Changing a nanobody against a molluscan fatty-acid binding protein

The target was a cytosolic fatty-acid binding protein domain-containing protein from Mollusca.

Target sequence: MAEKFVGHWKLEKSDNFDEYMKSMGVNVILRKVGNSITNYEEIRVDGDNWEIYITSTFKNQTLKFKLGEEIDETTMDGRKCKSTFTFEDNKLIQIQKGIKSGECDSHMARHIEGDDTLICTFRNIQKDIATVRTFKRYTP

Starting nanobody, numbered sequentially rather than by an antibody scheme: EVQLVESGGGVVQPGGSLRLSCVASRILSSSYSMAWYRQTPGNQRDWLATIIGSRYLFYADSVKGRFTVSRDNAKNTVYLQMNSLRPEDTALYYCRDQDDGYWGQGTLVTVSS

Co-folded model of the target and the binder:
Amino acid sequence: MAEKFVGHWKLEKSDNFDEYMKSMGVNVILRKVGNSITNYEEIRVDGDNWEIYITSTFKNQTLKFKLGEEIDETTMDGRKCKSTFTFEDNKLIQIQKGIKSGECDSHMARHIEGDDTLICTFRNIQKDIATVRTFKRYTP
Amino acid sequence: EVQLVESGGGVVQPGGSLRLSCVASRILSSSYSMAWYRQTPGNQRDWLATIIGSRYLFYADSVKGRFTVSRDNAKNTVYLQMNSLRPEDTALYYCRDQDDGYWGQGTLVTVSS
Repeated sequence: MAEKFVGHWKLEKSDNFDEYMKSMGVNVILRKVGNSITNYEEIRVDGDNWEIYITSTFKNQTLKFKLGEEIDETTMDGRKCKSTFTFEDNKLIQIQKGIKSGECDSHMARHIEGDDTLICTFRNIQKDIATVRTFKRYTP
Repeated sequence: EVQLVESGGGVVQPGGSLRLSCVASRILSSSYSMAWYRQTPGNQRDWLATIIGSRYLFYADSVKGRFTVSRDNAKNTVYLQMNSLRPEDTALYYCRDQDDGYWGQGTLVTVSS
């Protein structure tokens, strides 16, 4: 089931992304960037070792992780976080913890619908504000 | 469709304890994000606690150290242990499935002398 995540994904739509970013403390300038850019994800899986290459017209980011092992992450908007990824119920689950006092935490779930749709649901845990971002599989 | 049924509310003295239960009508997966909220009349529901999987626990500052969320997946049940209760904890307490957005009916907790 994890192999269904492998491949190239292009952002098709985002629901409530501005409110999610605002809830996470992202300033208005960076939110305008986030709402207007095109995002791509390339996912590679080798057992418990995953790589997610996030590319956009703004910034690129690489997440390399082993399931169950906490990593240091700097988000696209510059927040430093501690993240742990698990694979449960055919979903890739990320718990992203803020490290500064007062920062919120995020529950981030990725799952596949059909063979061609990647659904990313990111939720601010403290404020219960969520975004749903829909990606479609594509061939580069 | 998922039904969530809260129970365990009641009347308790200040400083007392209650344990709330939330039973789900379907099997809760280990990845489900389950939360507790409370509401007083005329106000929005306030988030209190979230449990994700078996290990990730998050609490509002107002209840940290007093409330504990837990789950028993074999029973499709999420719990809220409430200790050191105060009169301001009087509210209708709701369980929520944060993944699918379902709410329970609520269970009333009254803290009064």

All structures and binding effects described here were computed, not measured.

The first mutant carried Y56N in the nanobody's CDR2, and it ranked far better than the start. The starting design could not be placed reliably on the target, whereas this one settled with N56 against the target's I95. With no earlier pose for comparison, the contacts could not say what had held the tyrosine back. The mutant became the running best.

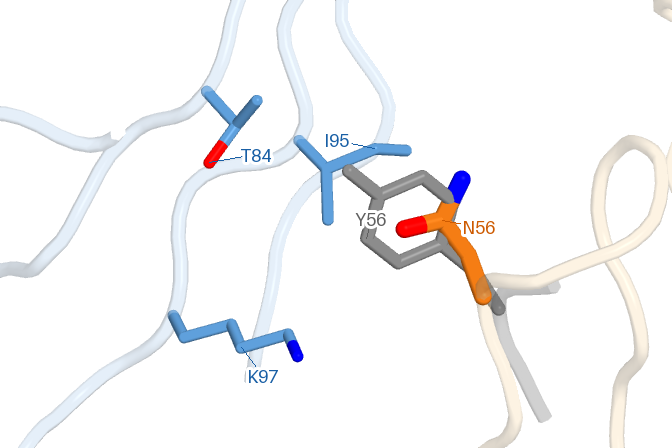
Y56N near target residues T84, I95 and K97, with the old side chain gray, the new one orange and the target's residues blue. The close-ups each come from a single predicted structure, whose polar contacts are dashed; the discussion ignores those that don't recur across predictions.

Pairing S33A in CDR1 with D99N in CDR3 made computed binding go down. Before and after, position 33 only grazed the target's H107, and position 99 grazed H107 and R123. Nearby, the binder's S31 gave up a hydrogen bond to target D89 for a backbone hydrogen bond and packing with E88. That rearrangement, or the removal of a negative charge near R123, may have been the cost. Neither change was kept.

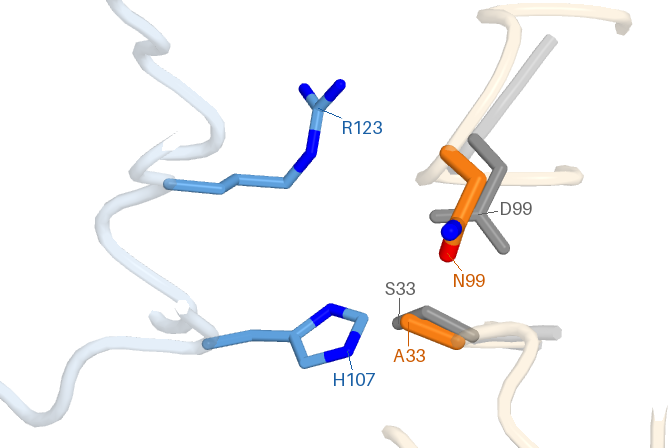
D99N and S33A with target residues H107 and R123.

S31T and S33Q, both in CDR1, together ranked worse. The longer Q33 lay against the target's H107 and hydrogen-bonded to it, but T31 rested on E88 instead of making the serine's hydrogen bond to D89. Although threonine keeps a hydroxyl, its extra methyl may have hindered the approach to D89. The Y56N design remained the running best.

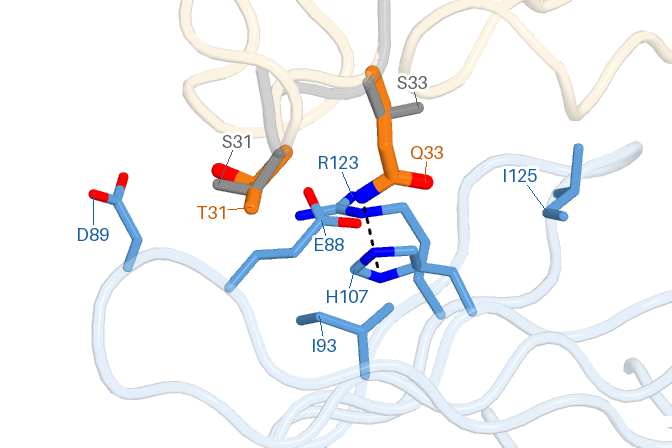
S31T and S33Q among target residues E88, D89, I93, H107, R123 and I125.

On its own, T50M in CDR2 was predicted to be strongly deleterious. T50 had sat against the target's I125, and with methionine there the complex could no longer be modelled reliably. Methionine is chemically a reasonable partner for isoleucine, so I suspect the longer side chain lacked room. The threonine stayed.

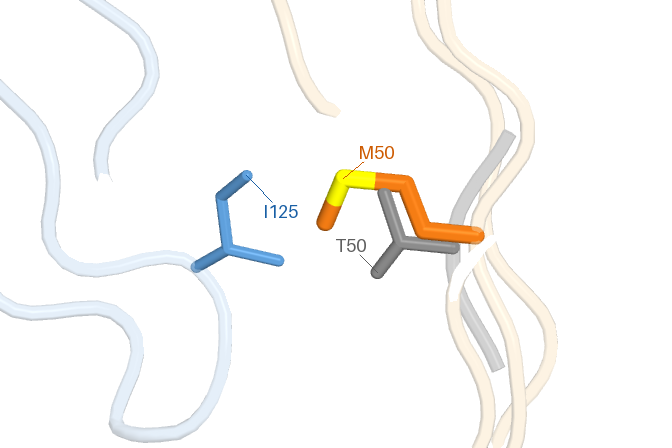
T50M beside target residue I125.

The next mutant combined N56F in CDR2 with R96Y in CDR3, and computed binding went up. F56 kept the contact with target I95 and extended it to T84, a pair of strand residues that offer nonpolar surface to a ring. Y96 replaced the arginine's salt bridge to target D128 with a hydrogen bond and close packing. The binder's R55 and Q98 also gained hydrogen bonds to the target backbone, at G68 and I125 respectively. Credit could not be divided between the changes, and both entered the running best. Why a design with F56 did well, when the start with the very similar tyrosine had not, was unclear.

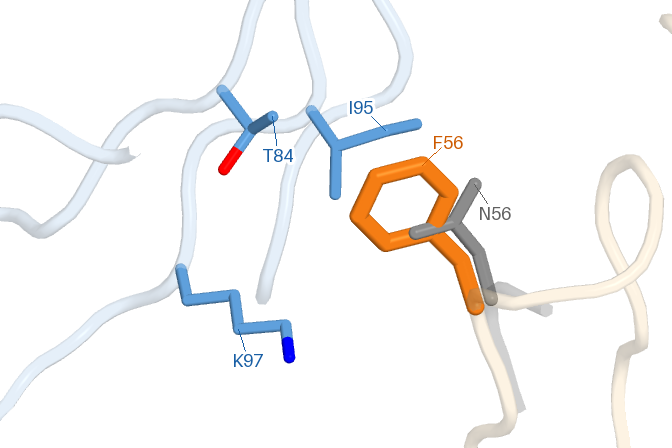
N56F with target residues T84, I95 and K97.

With S30R and Y32G in CDR1, the design ranked better. S30 had hydrogen-bonded to the target's E88, while R30 only brushed E88 and D89, and position 32 had no lasting contact as either residue. The contacts therefore did not explain the gain. A positive charge near acidic residues might have helped, as might the backbone freedom of glycine. Both changes were carried forward.

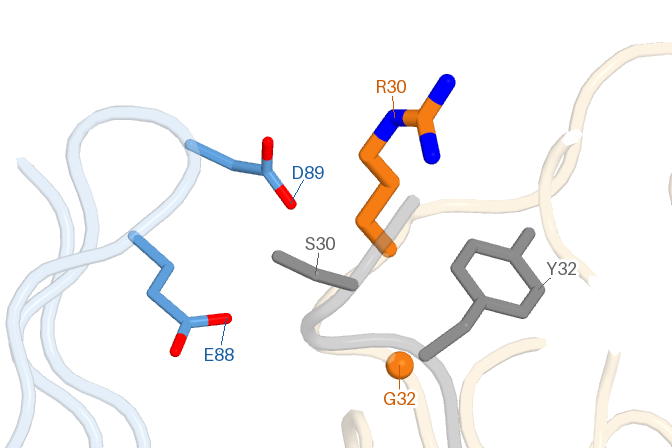
S30R and Y32G near target residues E88 and D89.

Computed binding dropped sharply for R55Y with F58V, both in CDR2. F58 had spread across the target's I95, K97, D105 and I125, whereas the small valine only skimmed D105, I125 and Q126. Position 55 remained peripheral, its light contacts moving from target G68 and T84 to T86 and E88. The binder's F56 left T84 and took up K97, D105 and I125, as though filling the vacancy. Losing the ring at 58 seemed the likelier cause, though it was not tested alone. The pair was discarded.

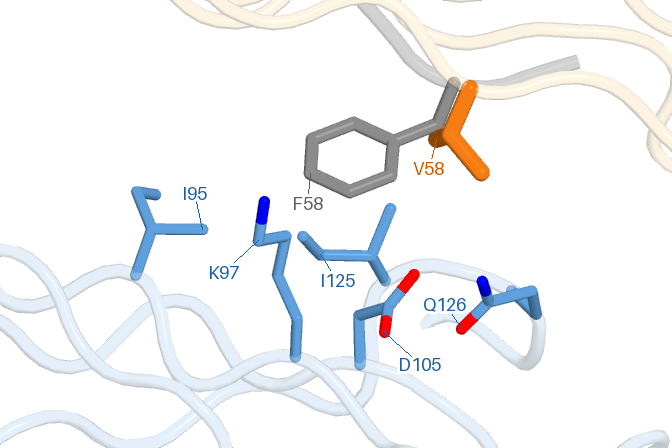
F58V with target residues I95, K97, D105, I125 and Q126.

The single change Q98D in CDR3 ranked far worse. Q98 had lain along the target's R123, hydrogen-bonding to it through the binder backbone, and had also bonded to the backbone of I125. D98 stayed against R123 and formed a salt bridge with it, but lost those hydrogen bonds and brought its negative charge close to target D128. The salt bridge apparently did not make up for this, nor did new contacts from the binder's S33 to R123 and F56 to K97. Glutamine was retained.

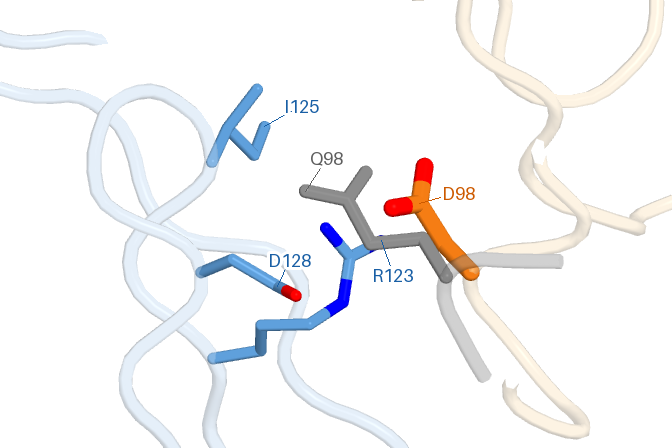
Q98D among target residues R123, I125 and D128.

When Q98D was accompanied by S33G, the result was predicted to be about neutral relative to the running best. D98 still sat near the target's D128 and lacked the bond to I125, but this time it kept the backbone hydrogen bond to R123. G33 grazed target H107 just as serine had. The gains lay earlier in CDR1, where R30 made a backbone hydrogen bond to target D89 and S31 settled against D89 and I93. Since S33G alone distinguished this mutant from the previous one, it evidently offset the aspartate, perhaps by letting the loop seat more closely. The running best did not change.

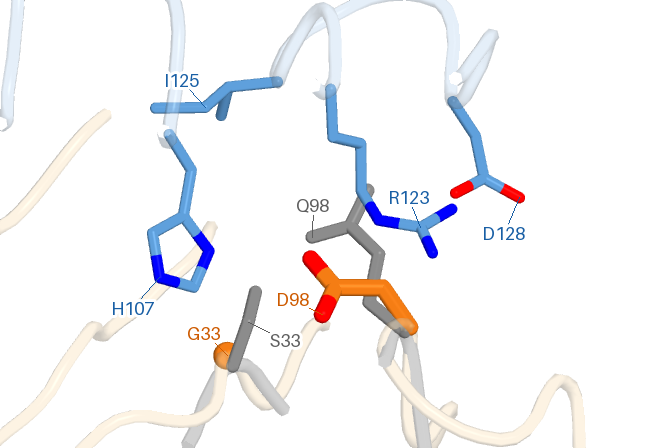
Q98D and S33G with target residues H107, R123, I125 and D128.

F56D, made alone in CDR2, lowered computed binding. The aspartate still met the target's I95 but no longer reached T84. A short, charged side chain is a poor cover for nonpolar surface, and this comparison suggested that the phenylalanine contributed in its own right. F56 was kept.

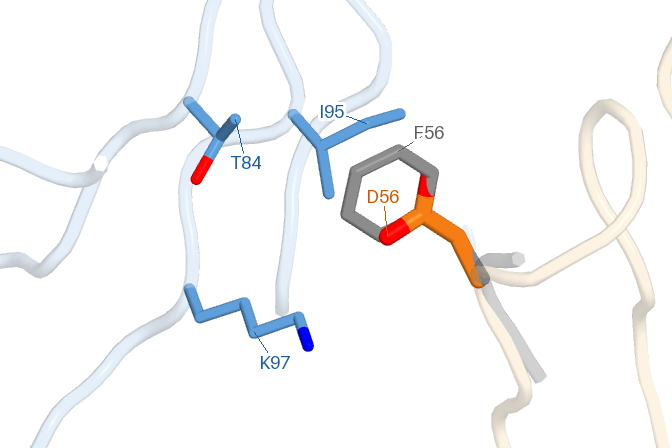
F56D near target residues T84, I95 and K97.

Two CDR3 changes, Q98D and G101L, were together predicted to be highly deleterious. No dependable pose emerged, so the contacts Q98 had made with target R123 and I125 had nothing to be compared with. G101 had made no stable contact to begin with. Because Q98D had already done badly alone, there was no need to blame the leucine, although it clearly provided no rescue. This mutant was set aside.

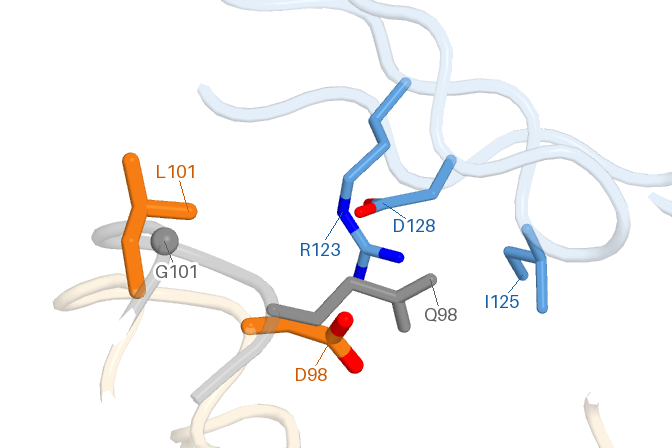
Q98D and G101L with target residues R123, I125 and D128.

A mutant joining S33G in CDR1 to G101L in CDR3 ranked better. Neither residue did much directly: G33 lost the serine's faint contact with target H107, and L101 came just within reach of R123. As in the earlier S33G mutant, however, R30 gained a backbone hydrogen bond to target D89 and S31 nestled against D89 and I93. Hydrogen bonds from the binder's S29 to D89 and from Q98 to the I125 backbone were lost. The recurring CDR1 contacts pointed to an indirect benefit from glycine, while the leucine's share remained unknown. This became the running best, with both changes.

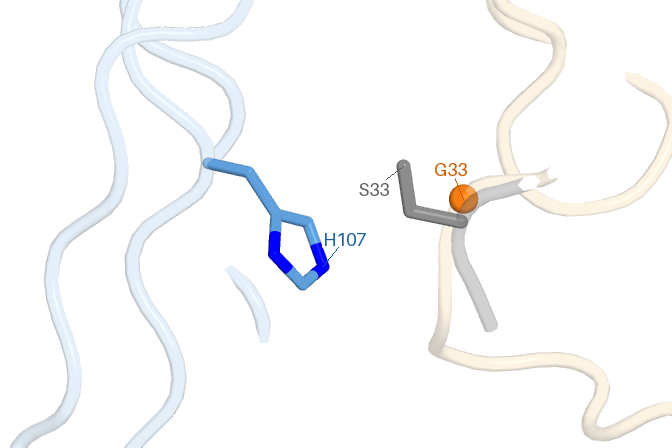
S33G beside target residue H107.

Introducing S31G in CDR1 and Y96A in CDR3 sent computed binding far down. S31 had been lodged against the target's E88, D89 and I93, with a side-chain hydrogen bond to D89 and backbone bonds to D89 and H107. Glycine kept only the bond to H107. A96 lost the tyrosine's hold on target D128, and although the binder's Y37 hydrogen-bonded to D128 instead, that was evidently not enough. Either truncation could have been responsible, and neither was adopted.

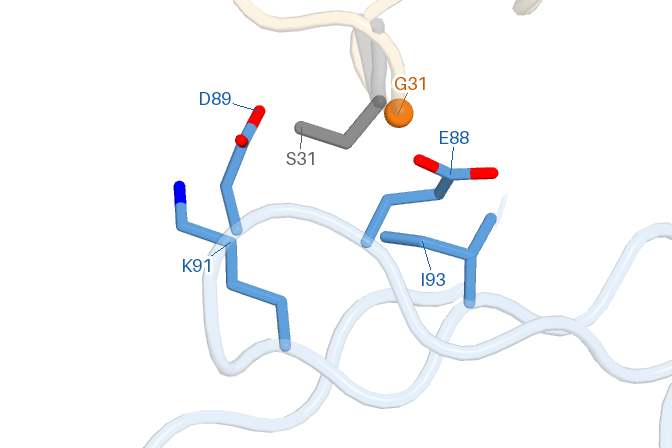
S31G with target residues E88, D89, K91 and I93.

R30Y with S31L, adjacent changes in CDR1, also ranked much worse. Y30 leaned on the target's E88 and gave up the backbone hydrogen bond to D89. L31 preserved the contacts with E88, I93 and H107 but lost D89 altogether. In CDR3, Q98 regained its bond to the target's I125 backbone while ceasing to lie against R123. The larger, greasier pair seemed to have traded polar anchoring at D89 for less useful contact, and the running best stood.

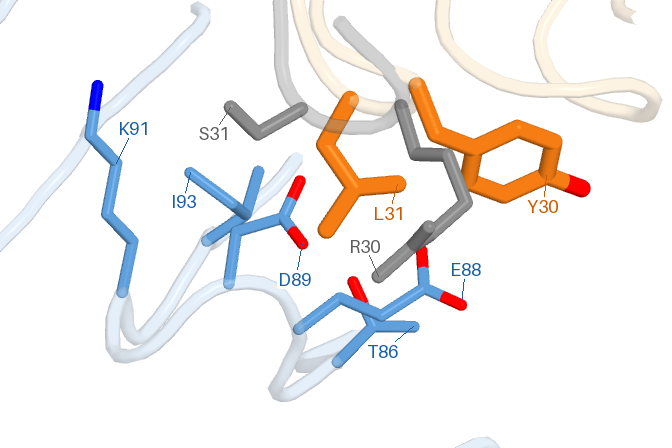
S31L and R30Y among target residues T86, E88, D89, K91 and I93.

Replacing both CDR2 phenylalanines, through F56L and F58L, was predicted to be very deleterious. Between them the rings had covered the target's T84, I95, K97, D105 and I125, and with leucines the binder had no credible placement. Hydrophobicity alone was apparently insufficient, and the breadth of an aromatic ring probably mattered at one or both positions. The phenylalanines stayed.

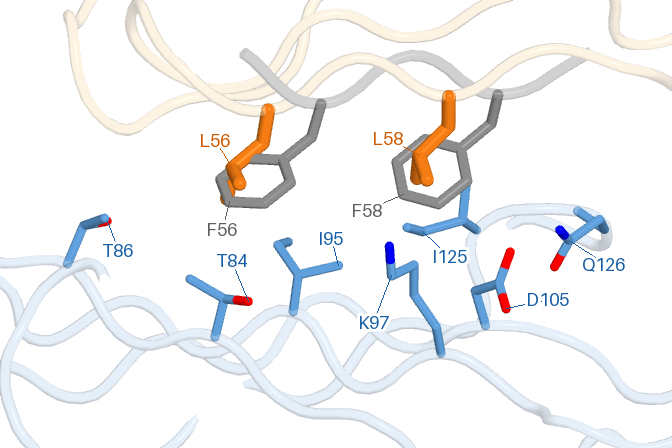
F58L and F56L with target residues T84, T86, I95, K97, D105, I125 and Q126.

For I52S and F56V, again in CDR2, computed binding fell steeply. I52 had fitted against the target's I95, H107 and I125, while F56 covered T84 and I95. The mutant gave no trustworthy pose. Both changes shrank side chains around I95, and serine added polarity, so the nonpolar center of the interface was probably left underfilled. Neither was carried forward.

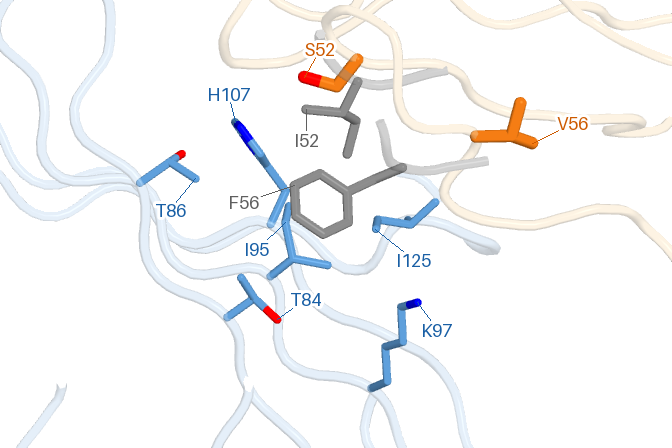
I52S and F56V, laid onto the earlier design's pose, with target residues T84, T86, I95, K97, H107 and I125.

The modest trims S31A in CDR1 and Q98N in CDR3 ranked far worse together. A31 kept the serine's packing and backbone bonds, losing only the hydroxyl's hydrogen bond to target D89. N98 held on to target R123 and added a hydrogen bond to D128, and the binder's S29 picked up D89. In CDR2, though, R55 lost its bond to the target's G68 backbone and F58 came off I95. The missing hydroxyl and this looser CDR2 may both have counted, but the local contacts hardly explained so large a drop. The running best was unchanged.

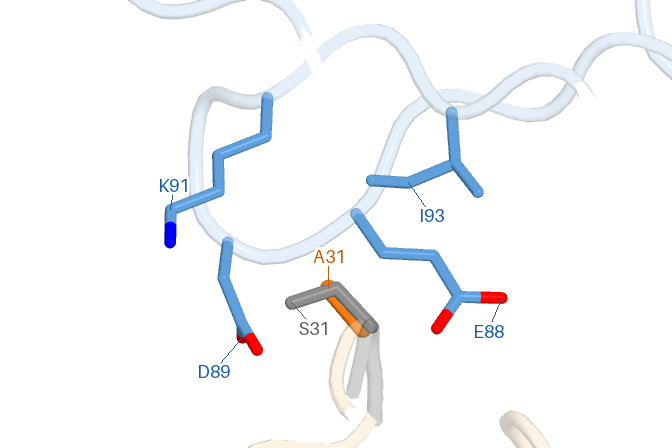
S31A with target residues E88, D89, K91 and I93.

Combining S31Y in CDR1 with F56N in CDR2 drove computed binding down a long way. The pose shifted, and Y31 lay against the target's D89 and K91 with none of the serine's hydrogen bonds. N56 touched target I95 but not T84, and the bonds from the binder's R30 to D89 and R55 to G68 disappeared. The tyrosine was probably too large for the serine's niche, while asparagine covered less than the ring it replaced. Both changes were dropped.

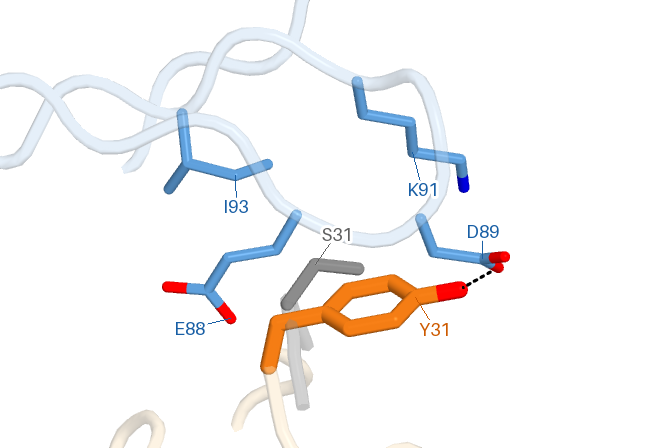
S31Y near target residues E88, D89, K91 and I93.

The best design overall was the one reached with S33G and G101L. Relative to the start it carried S30R, Y32G, S33G, Y56F, R96Y and G101L, ranked far better and had a confidently predicted interface.

Final sequence: EVQLVESGGGVVQPGGSLRLSCVASRILSRSGGMAWYRQTPGNQRDWLATIIGSRFLFYADSVKGRFTVSRDNAKNTVYLQMNSLRPEDTALYYCYDQDDLYWGQGTLVTVSS

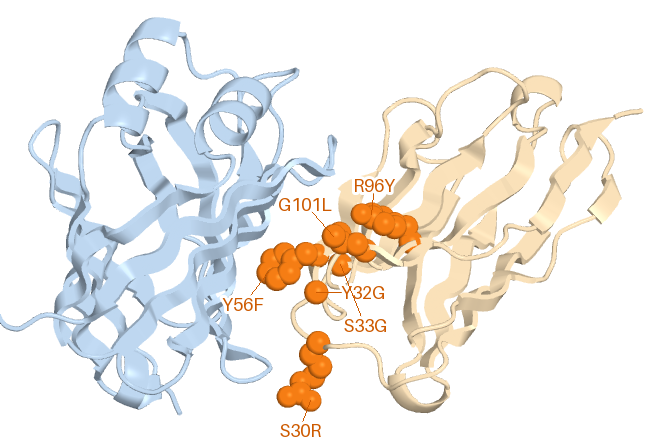
The whole final complex, with the target pale blue, the binder pale orange and the side chains that differ from the start as orange spheres.

The predictions favored a binder that covered the target's surface around I95 and I125 with well-fitted, largely nonpolar CDR2 side chains. That meant phenylalanines at 56 and 58, isoleucine at 52 and a compact threonine at 50, with framework W47 against target Q126 and R55 bonding to the G68 backbone at the edge. Methionine at 50 and aspartate at 56 were each disfavored alone, as was every pair that shrank 52 or 58.

In CDR1, they favored a small hydroxyl-bearing serine at 31, bonded to target D89 and tucked against E88 and I93, supported by the R30 backbone and, indirectly, by glycine at 33. Every replacement of S31 ranked worse, although always alongside another change. In CDR3, they favored tyrosine at 96 against target D128 and a neutral glutamine at 98 along R123. The things to avoid were bulk at 31 or 50, loss of the CDR2 rings, and a negative charge at 98, where an aspartate could pair with R123 but also sat close to D128.